# Substitutions in a minibinder against a HEAT repeat protein

The target was a HEAT repeat domain-containing protein from Microbulbifer.

Target sequence: MKDPQFDTWIDWLNSSNWRTFEDGFQCLMQSIDQHVEFIVPLMLKEESPDMRAKYIELIGYASGKKYIPLLADELKSTHRDVRAWAYVMLHDKEFVEAKAIVASFELEHPNEDFLVG

Starting binder sequence: MTREERIERVIRQLVRAVRENPDLDLDELYDLRLDVIAAAGLDATDDELKRVFAHLRVARRRARRRA

Folding the sequences together gives this model.
């Protein structure tokens, strides 16, 4: 069930004010299991690599393994920021499926350092 | 040292501090980030500030999961 303030928090992610952005992000992050199903379509249609990466980070905080295949798809992006955040969030998952995806990605991309940026 | 290398060094320093102090609240993290960036001599852009803080969000979540 969507929180009545969900759309407001999403709007705050578009703010140029750093604290407003972070407040929205924190509210979404703290309620991610409630809202991840509504964030996925926003991520899929997002054309800005920077904003798409923010949605990827949020989706990555969701519990369980349901969204591991979605994050794995984003490892194929032509945009470094998108690949980097998909990698970071998959690397944090405590599931064999995510560990296998990360290992394969690391073999195919030995020269990319994503953990710092 | 390039600007990117300096930012990455700041990120590593801050991530270490968060791991060692898992109870820091968001205001304390904001202040710590500003202090470390200033000590590194960086006039960080809004995008750089957001990027640095994203690594702190991940580190804080990792540290609190371990608690």
């Amino acid at each position: 069930m969507k929180d009545p303030q969900f759309d407001t928090w999403i709007d705050w992610l578009n703010s140029s004010n750093w604290r407003t952005f972070e407040d929205g992000f924190q509210c979404l992050m703290q309620s991610i299991d409630q809202h991840v199903e509504f964030i996925v379509p926003l991520m899929l249609k997002e054309e800005s690599p920077d904003m798409r990466a923010k949605y990827i980070e949020l989706i990555g905080y969701a519990s369980g393994k349901k969204y591991i295949p979605l994050l794995a798809d984003e490892l194929k992006s032509t945009h470094r920021d998108v690949r980097a955040w998909a990698y970071v969030m998959l690397h944090d998952k405590e599931f064999v499926e995510a560990k296998a995806i990360v290992a394969s990605f690391e073999l195919e991309h030995p020269n990319e350092d994503f953990l710092v940026g | 040292m390039t600007r990117e290398e300096r930012i990455e060094r700041v990120i590593r320093q801050l991530v270490r501090a968060v791991r060692e102090n898992p109870d820091l609240d968001l205001d304390e993290l904001y202040d710590l980030r500003l202090d470390v960036i200033a000590a590194a001599g960086l006039d960080a852009t809004d995008d750089e500030l957001k990027r640095v803080f994203a690594h702190l969000r991940v580190a804080r979540r990792r540290a609190r999961r371990r608690a």

Every structure and effect reported here came from computation rather than measurement.

1. The first candidate put glutamate in place of Arg57, in the binder's third helix, and the predicted effect was strongly unfavorable for binding. Arginine had lain against the target's Phe25 and formed salt bridges with its Glu22 and Glu57. The variant could not be placed reliably, probably because an acid now faced two acids. The starting design stayed.

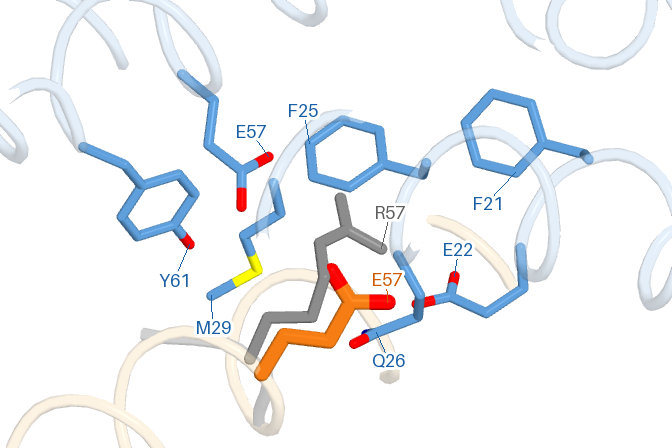
Glutamate (orange) in place of binder Arg57 (gray), overlaid on the earlier pose, with target residues including Glu22, Phe25 and Glu57 in blue. Throughout, dashed lines are the polar contacts of just the one model drawn; the text goes by what most predictions agree on, which may be fewer bonds.

2. Once histidine stood in place of Leu49, in the third helix, the binder was predicted to grip more tightly than the starting design. Both side chains touched target Trp18, while binder His55 lost its contact with target Val116. A flat ring may have suited the tryptophan better, though the contacts did not establish that. His49 was carried forward.

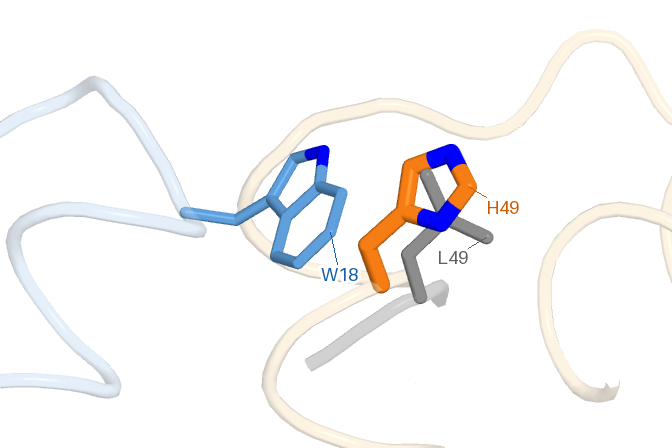
Histidine in place of binder Leu49, beside target Trp18.

3. With phenylalanine in place of Ala54 and tyrosine in place of Arg62, both in the third helix, the complex was predicted to form far less readily than with the best design so far. Alanine had sat against target Trp85, and arginine had paired with target Asp92. No dependable arrangement emerged, perhaps through crowding, the lost salt bridge or both. Neither substitution was kept.

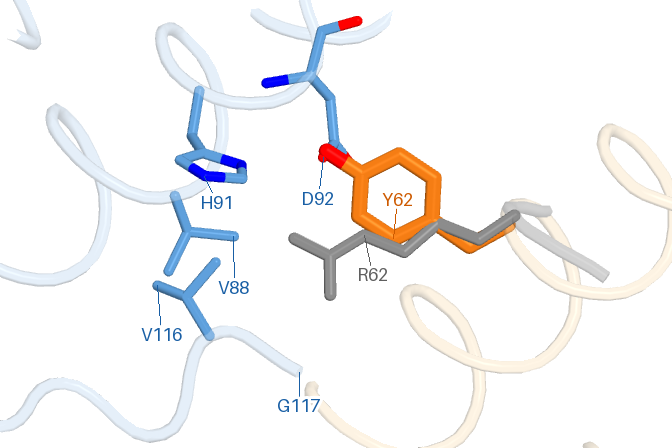
Tyrosine in place of binder Arg62, overlaid on the earlier pose near target Val88, His91 and Asp92.

4. Applied to this binder, glutamate in place of Tyr30, in the second helix, and glutamine in place of Arg57 were predicted to be detrimental to binding. Position 30 traded packing against target Trp18, Arg19 and Glu22 for a salt bridge to Arg19, while bringing a negative charge near Glu22. Glutamine touched target Met29 but lacked arginine's salt bridges. Binder Arg33 now paired with target Glu22, apparently without making up the loss, and the candidate was dropped.

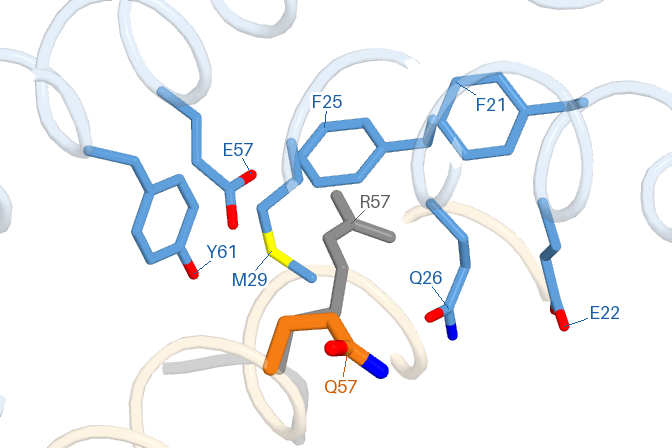
Glutamine in place of binder Arg57, near target Glu22, Met29 and Glu57.

5. A variant with isoleucine in place of Tyr30 and glutamine in place of Arg60 was expected to bind about as tightly as the best design so far. Isoleucine kept contact with target Trp18 and Arg19 but not Glu22, suggesting that an aromatic ring was dispensable here. Position 60, in the third helix, had no lasting target contact in either form. The pair was not adopted.

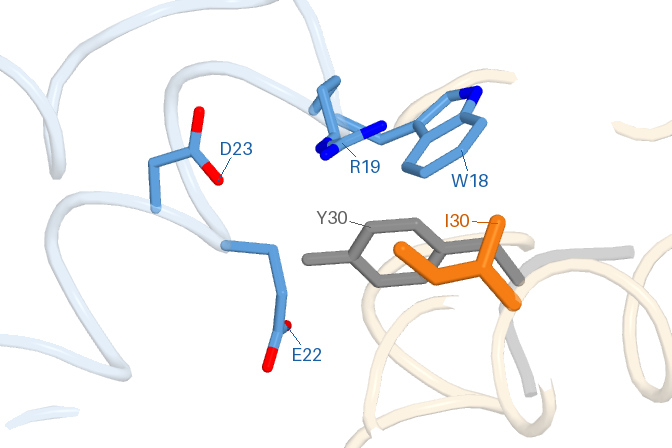
Isoleucine in place of binder Tyr30, near target Trp18, Arg19 and Glu22.

6. Next came serine in place of Tyr30 and aspartate in place of Arg57, with a strongly unfavorable predicted effect on binding. The binder found no reliable placement, and the pair was discarded. Serine offered little packing surface, and aspartate put an acid where arginine had met target Glu22 and Glu57. Either could have mattered, though the latter echoed the first candidate.

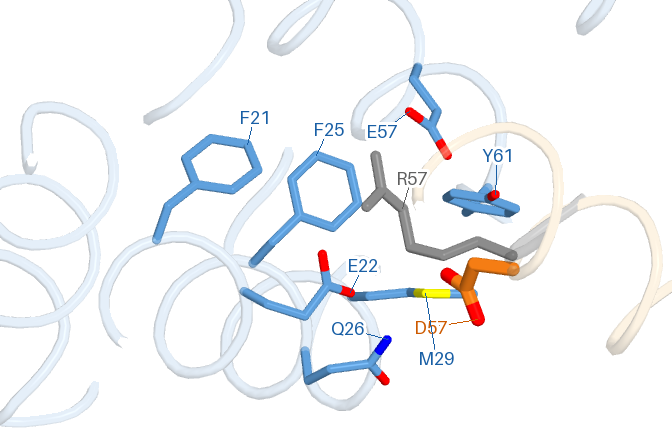
Aspartate in place of binder Arg57, overlaid on the earlier pose near target Glu22, Phe25 and Glu57.

7. Once methionine stood in place of Phe53, in the third helix, the modelled grip was tighter than that of the best design so far. Phenylalanine had rested on target Glu22, whereas methionine reached Trp18 as well, perhaps because its flexible chain fitted where a rigid ring could not. Binder His55 lost a contact with target Trp85. Met53 was carried forward.

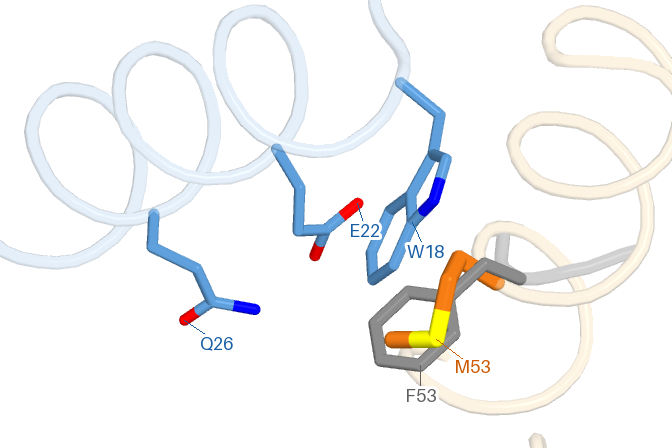
Methionine in place of binder Phe53, near target Trp18, Glu22 and Gln26.

8. With valine in place of Leu26, in the second helix, the complex was predicted to form less readily. Leucine had leaned on target Gln26, which valine only grazed, and binder Met53 slipped off target Trp18. Valine was probably too short for this site, so leucine stayed.

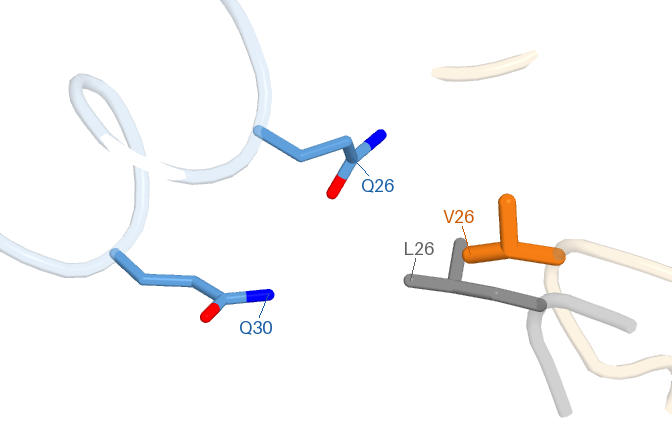
Valine in place of binder Leu26, near target Gln26 and Gln30.

9. Applied together, glutamate in place of Arg12 and lysine in place of Arg61 were predicted to be neutral for binding. Position 12, in the first helix, gave up only a glancing contact with target Leu115. In the third helix, lysine lay against target Tyr61 as arginine had, so little changed. Neither was retained.

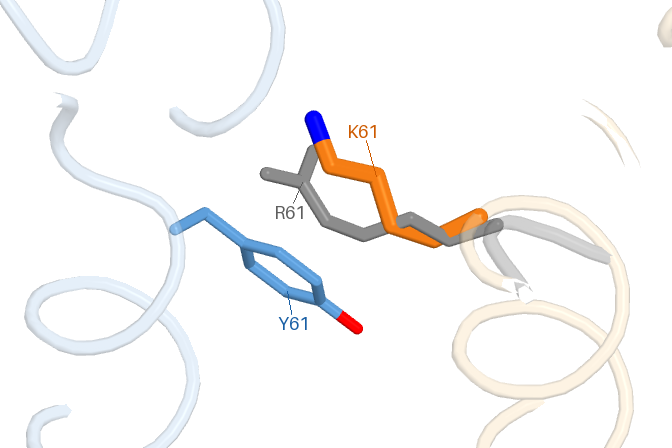
Lysine in place of binder Arg61, beside target Tyr61.

10. Taken alone, arginine in place of Glu8 was expected to leave binding about as tight as in the best design so far. Neither side chain at this first-helix position engaged the target consistently, which probably explained why reversing the charge mattered so little. Glutamate stayed.

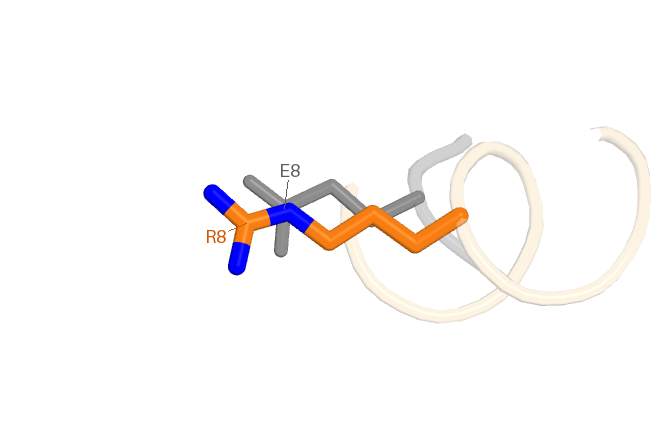
Arginine in place of binder Glu8, with no target residue close enough to be drawn.

11. For tyrosine in place of both Arg12 and Lys50, the predicted effect was strongly unfavorable for binding. Lys50, in the binder's third helix, had hydrogen-bonded to the backbone of target Ser15 and lain along Trp18 and Phe21. Tyrosine there touched target Phe21 and Lys54 but lost the hydrogen bond and Trp18, while position 12 made no lasting contact. Binder Asp46 and Met53 also lost interactions with target Trp18, although binder Leu34 gained one. That disturbance seemed the likelier cause, and both substitutions were dropped.

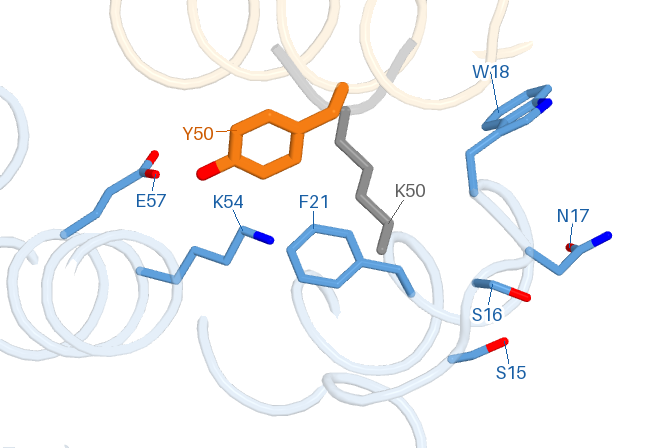
Tyrosine in place of binder Lys50, near target Ser15, Trp18, Phe21 and Lys54.

12. Once arginine alone stood in place of Lys50, the binder was predicted to grip far more loosely than the best design so far. Arginine kept the charge and the contact with target Phe21, but lost the Ser15 hydrogen bond and Trp18 packing. Binder Asp46 left target Asn17, and binder Met53 left Trp18. New contacts, including a salt bridge from binder Arg12 to target Asp113, evidently did not compensate. Lysine stayed, its shape apparently mattering beyond its charge.

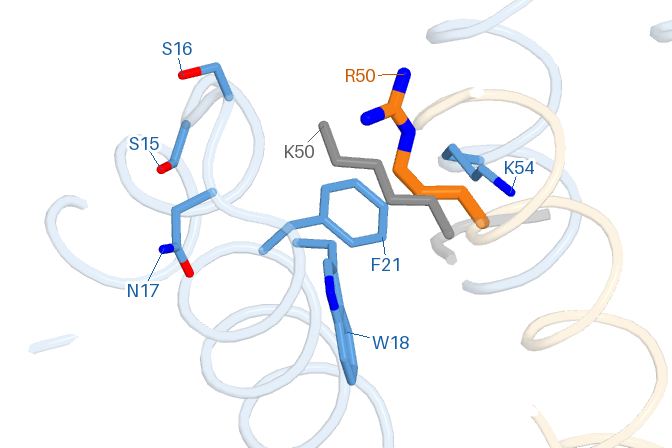
Arginine in place of binder Lys50, near target Ser15, Trp18 and Phe21.

13. Applied to the second helix, glutamate in place of Asp27 and methionine in place of Arg33 were predicted to be greatly beneficial for binding. Aspartate had lacked a stable partner, whereas the longer glutamate formed a salt bridge with target Arg19. Methionine kept arginine's contact with target Trp18, and binder Tyr30 and Leu34 now joined it there. The new charge pair and a more hydrophobic surround for the tryptophan could both have helped. The substitutions were carried forward together.

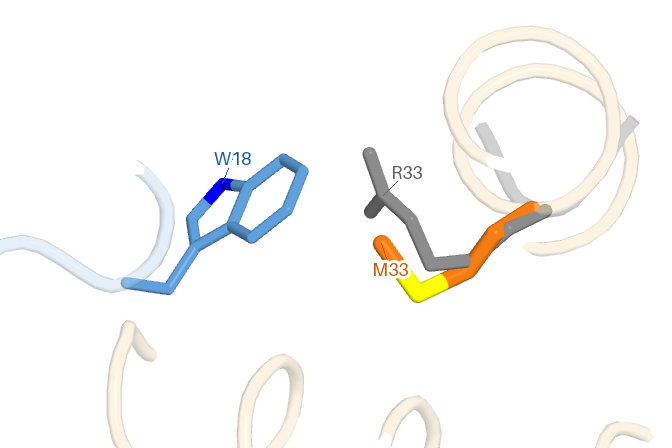
Methionine in place of binder Arg33, beside target Trp18.

14. A variant with glycine in place of Ala54 and tyrosine in place of His55, in the third helix, was expected to bind about as tightly as the best design so far. Glycine gave up most of alanine's contact with target Trp85, while tyrosine added target Trp85 and Leu115 to histidine's contact with Val116. Loss and gain may have cancelled, and the pair was not kept.

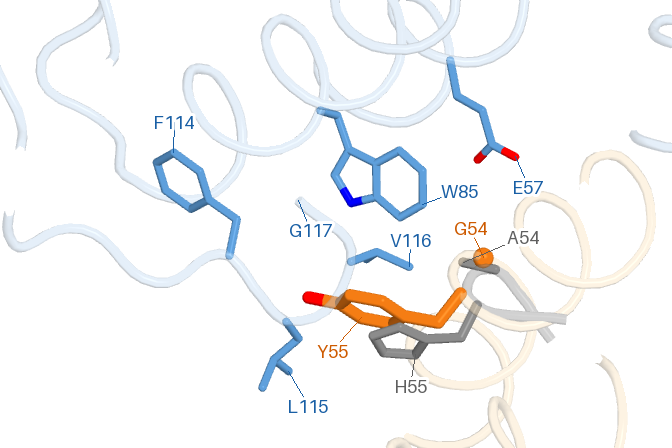
Glycine in place of binder Ala54 and tyrosine in place of His55, near target Trp85, Leu115 and Val116.

15. For lysine in place of Arg65, near the end of the third helix, the predicted effect on binding was neutral. Arginine had hydrogen-bonded to the backbone of target Asp92 and formed a salt bridge with Glu94, while lysine only brushed both. These interactions perhaps contributed little because water competed for them. Arginine stayed.

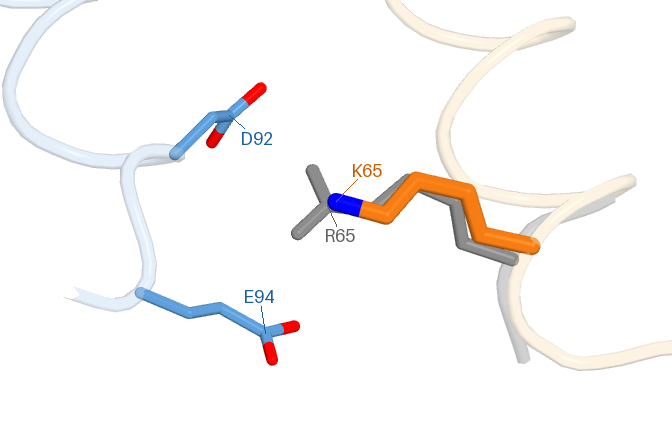
Lysine in place of binder Arg65, near target Asp92 and Glu94.

16. With glutamate in place of Asp46 and arginine in place of Lys50, both in the third helix, the complex was predicted to form about as readily as before. Glutamate lost packing against target Trp18 but kept the hydrogen bond to its backbone and the contacts with Ser16 and Asn17. Arginine this time held target Trp18 and Phe21 and bonded to the Ser16 backbone. Either binder Glu46 or the substitutions from candidate 13 could have made arginine tolerable. The pair was not adopted.

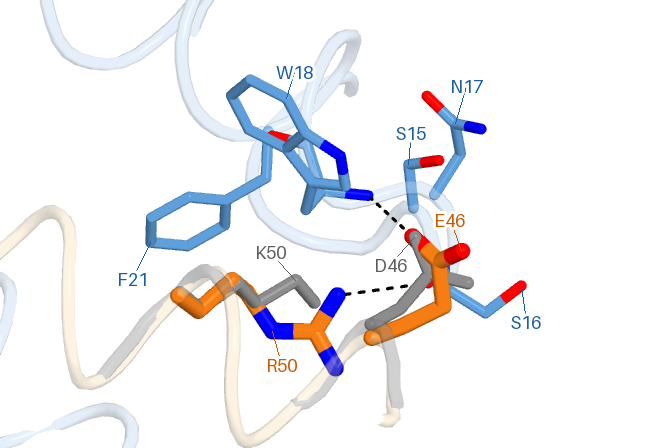
Glutamate in place of binder Asp46 and arginine in place of Lys50, near target Ser16, Asn17, Trp18 and Phe21.

The best design overall came from candidate 13. It carried Glu27, Met33, His49 and Met53, and was predicted to bind far better than the starting design, with a confidently modelled interface.

Final binder sequence: MTREERIERVIRQLVRAVRENPDLDLEELYDLMLDVIAAAGLDATDDEHKRVMAHLRVARRRARRRA

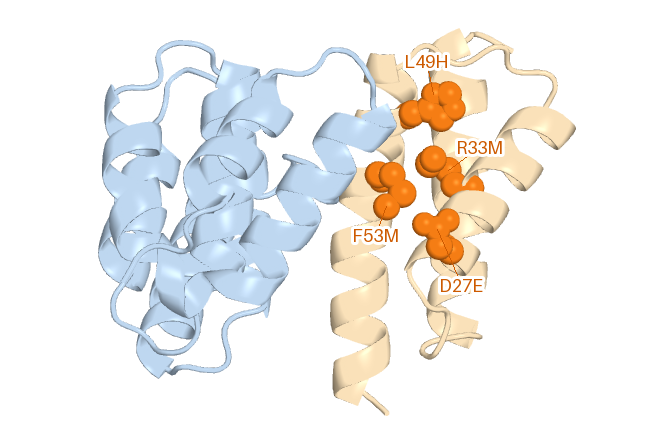
The whole final complex, with the target pale blue, the binder pale orange and the side chains that differ from the start as orange spheres.

Overall, the predictions favored surrounding target Trp18 with rings and hydrophobic chains, supplied by binder Tyr30, Met33, Leu34, His49 and Met53. Beside them, binder Asp46 and Lys50 hydrogen-bonded to the target backbone. Position 50 appeared to need both such a bond and contact with the tryptophan, which lysine provided and arginine managed in only one setting.

They also favored complementary charges: binder Arg57 against target Glu22 and Glu57 and, less certainly, binder Glu27 against target Arg19 and binder Arg62 against target Asp92. They argued against an acid at binder position 57, a shorter side chain at 26 and possibly bulk at 54, while tolerating the changes tried at 8, 60, 61 and 65.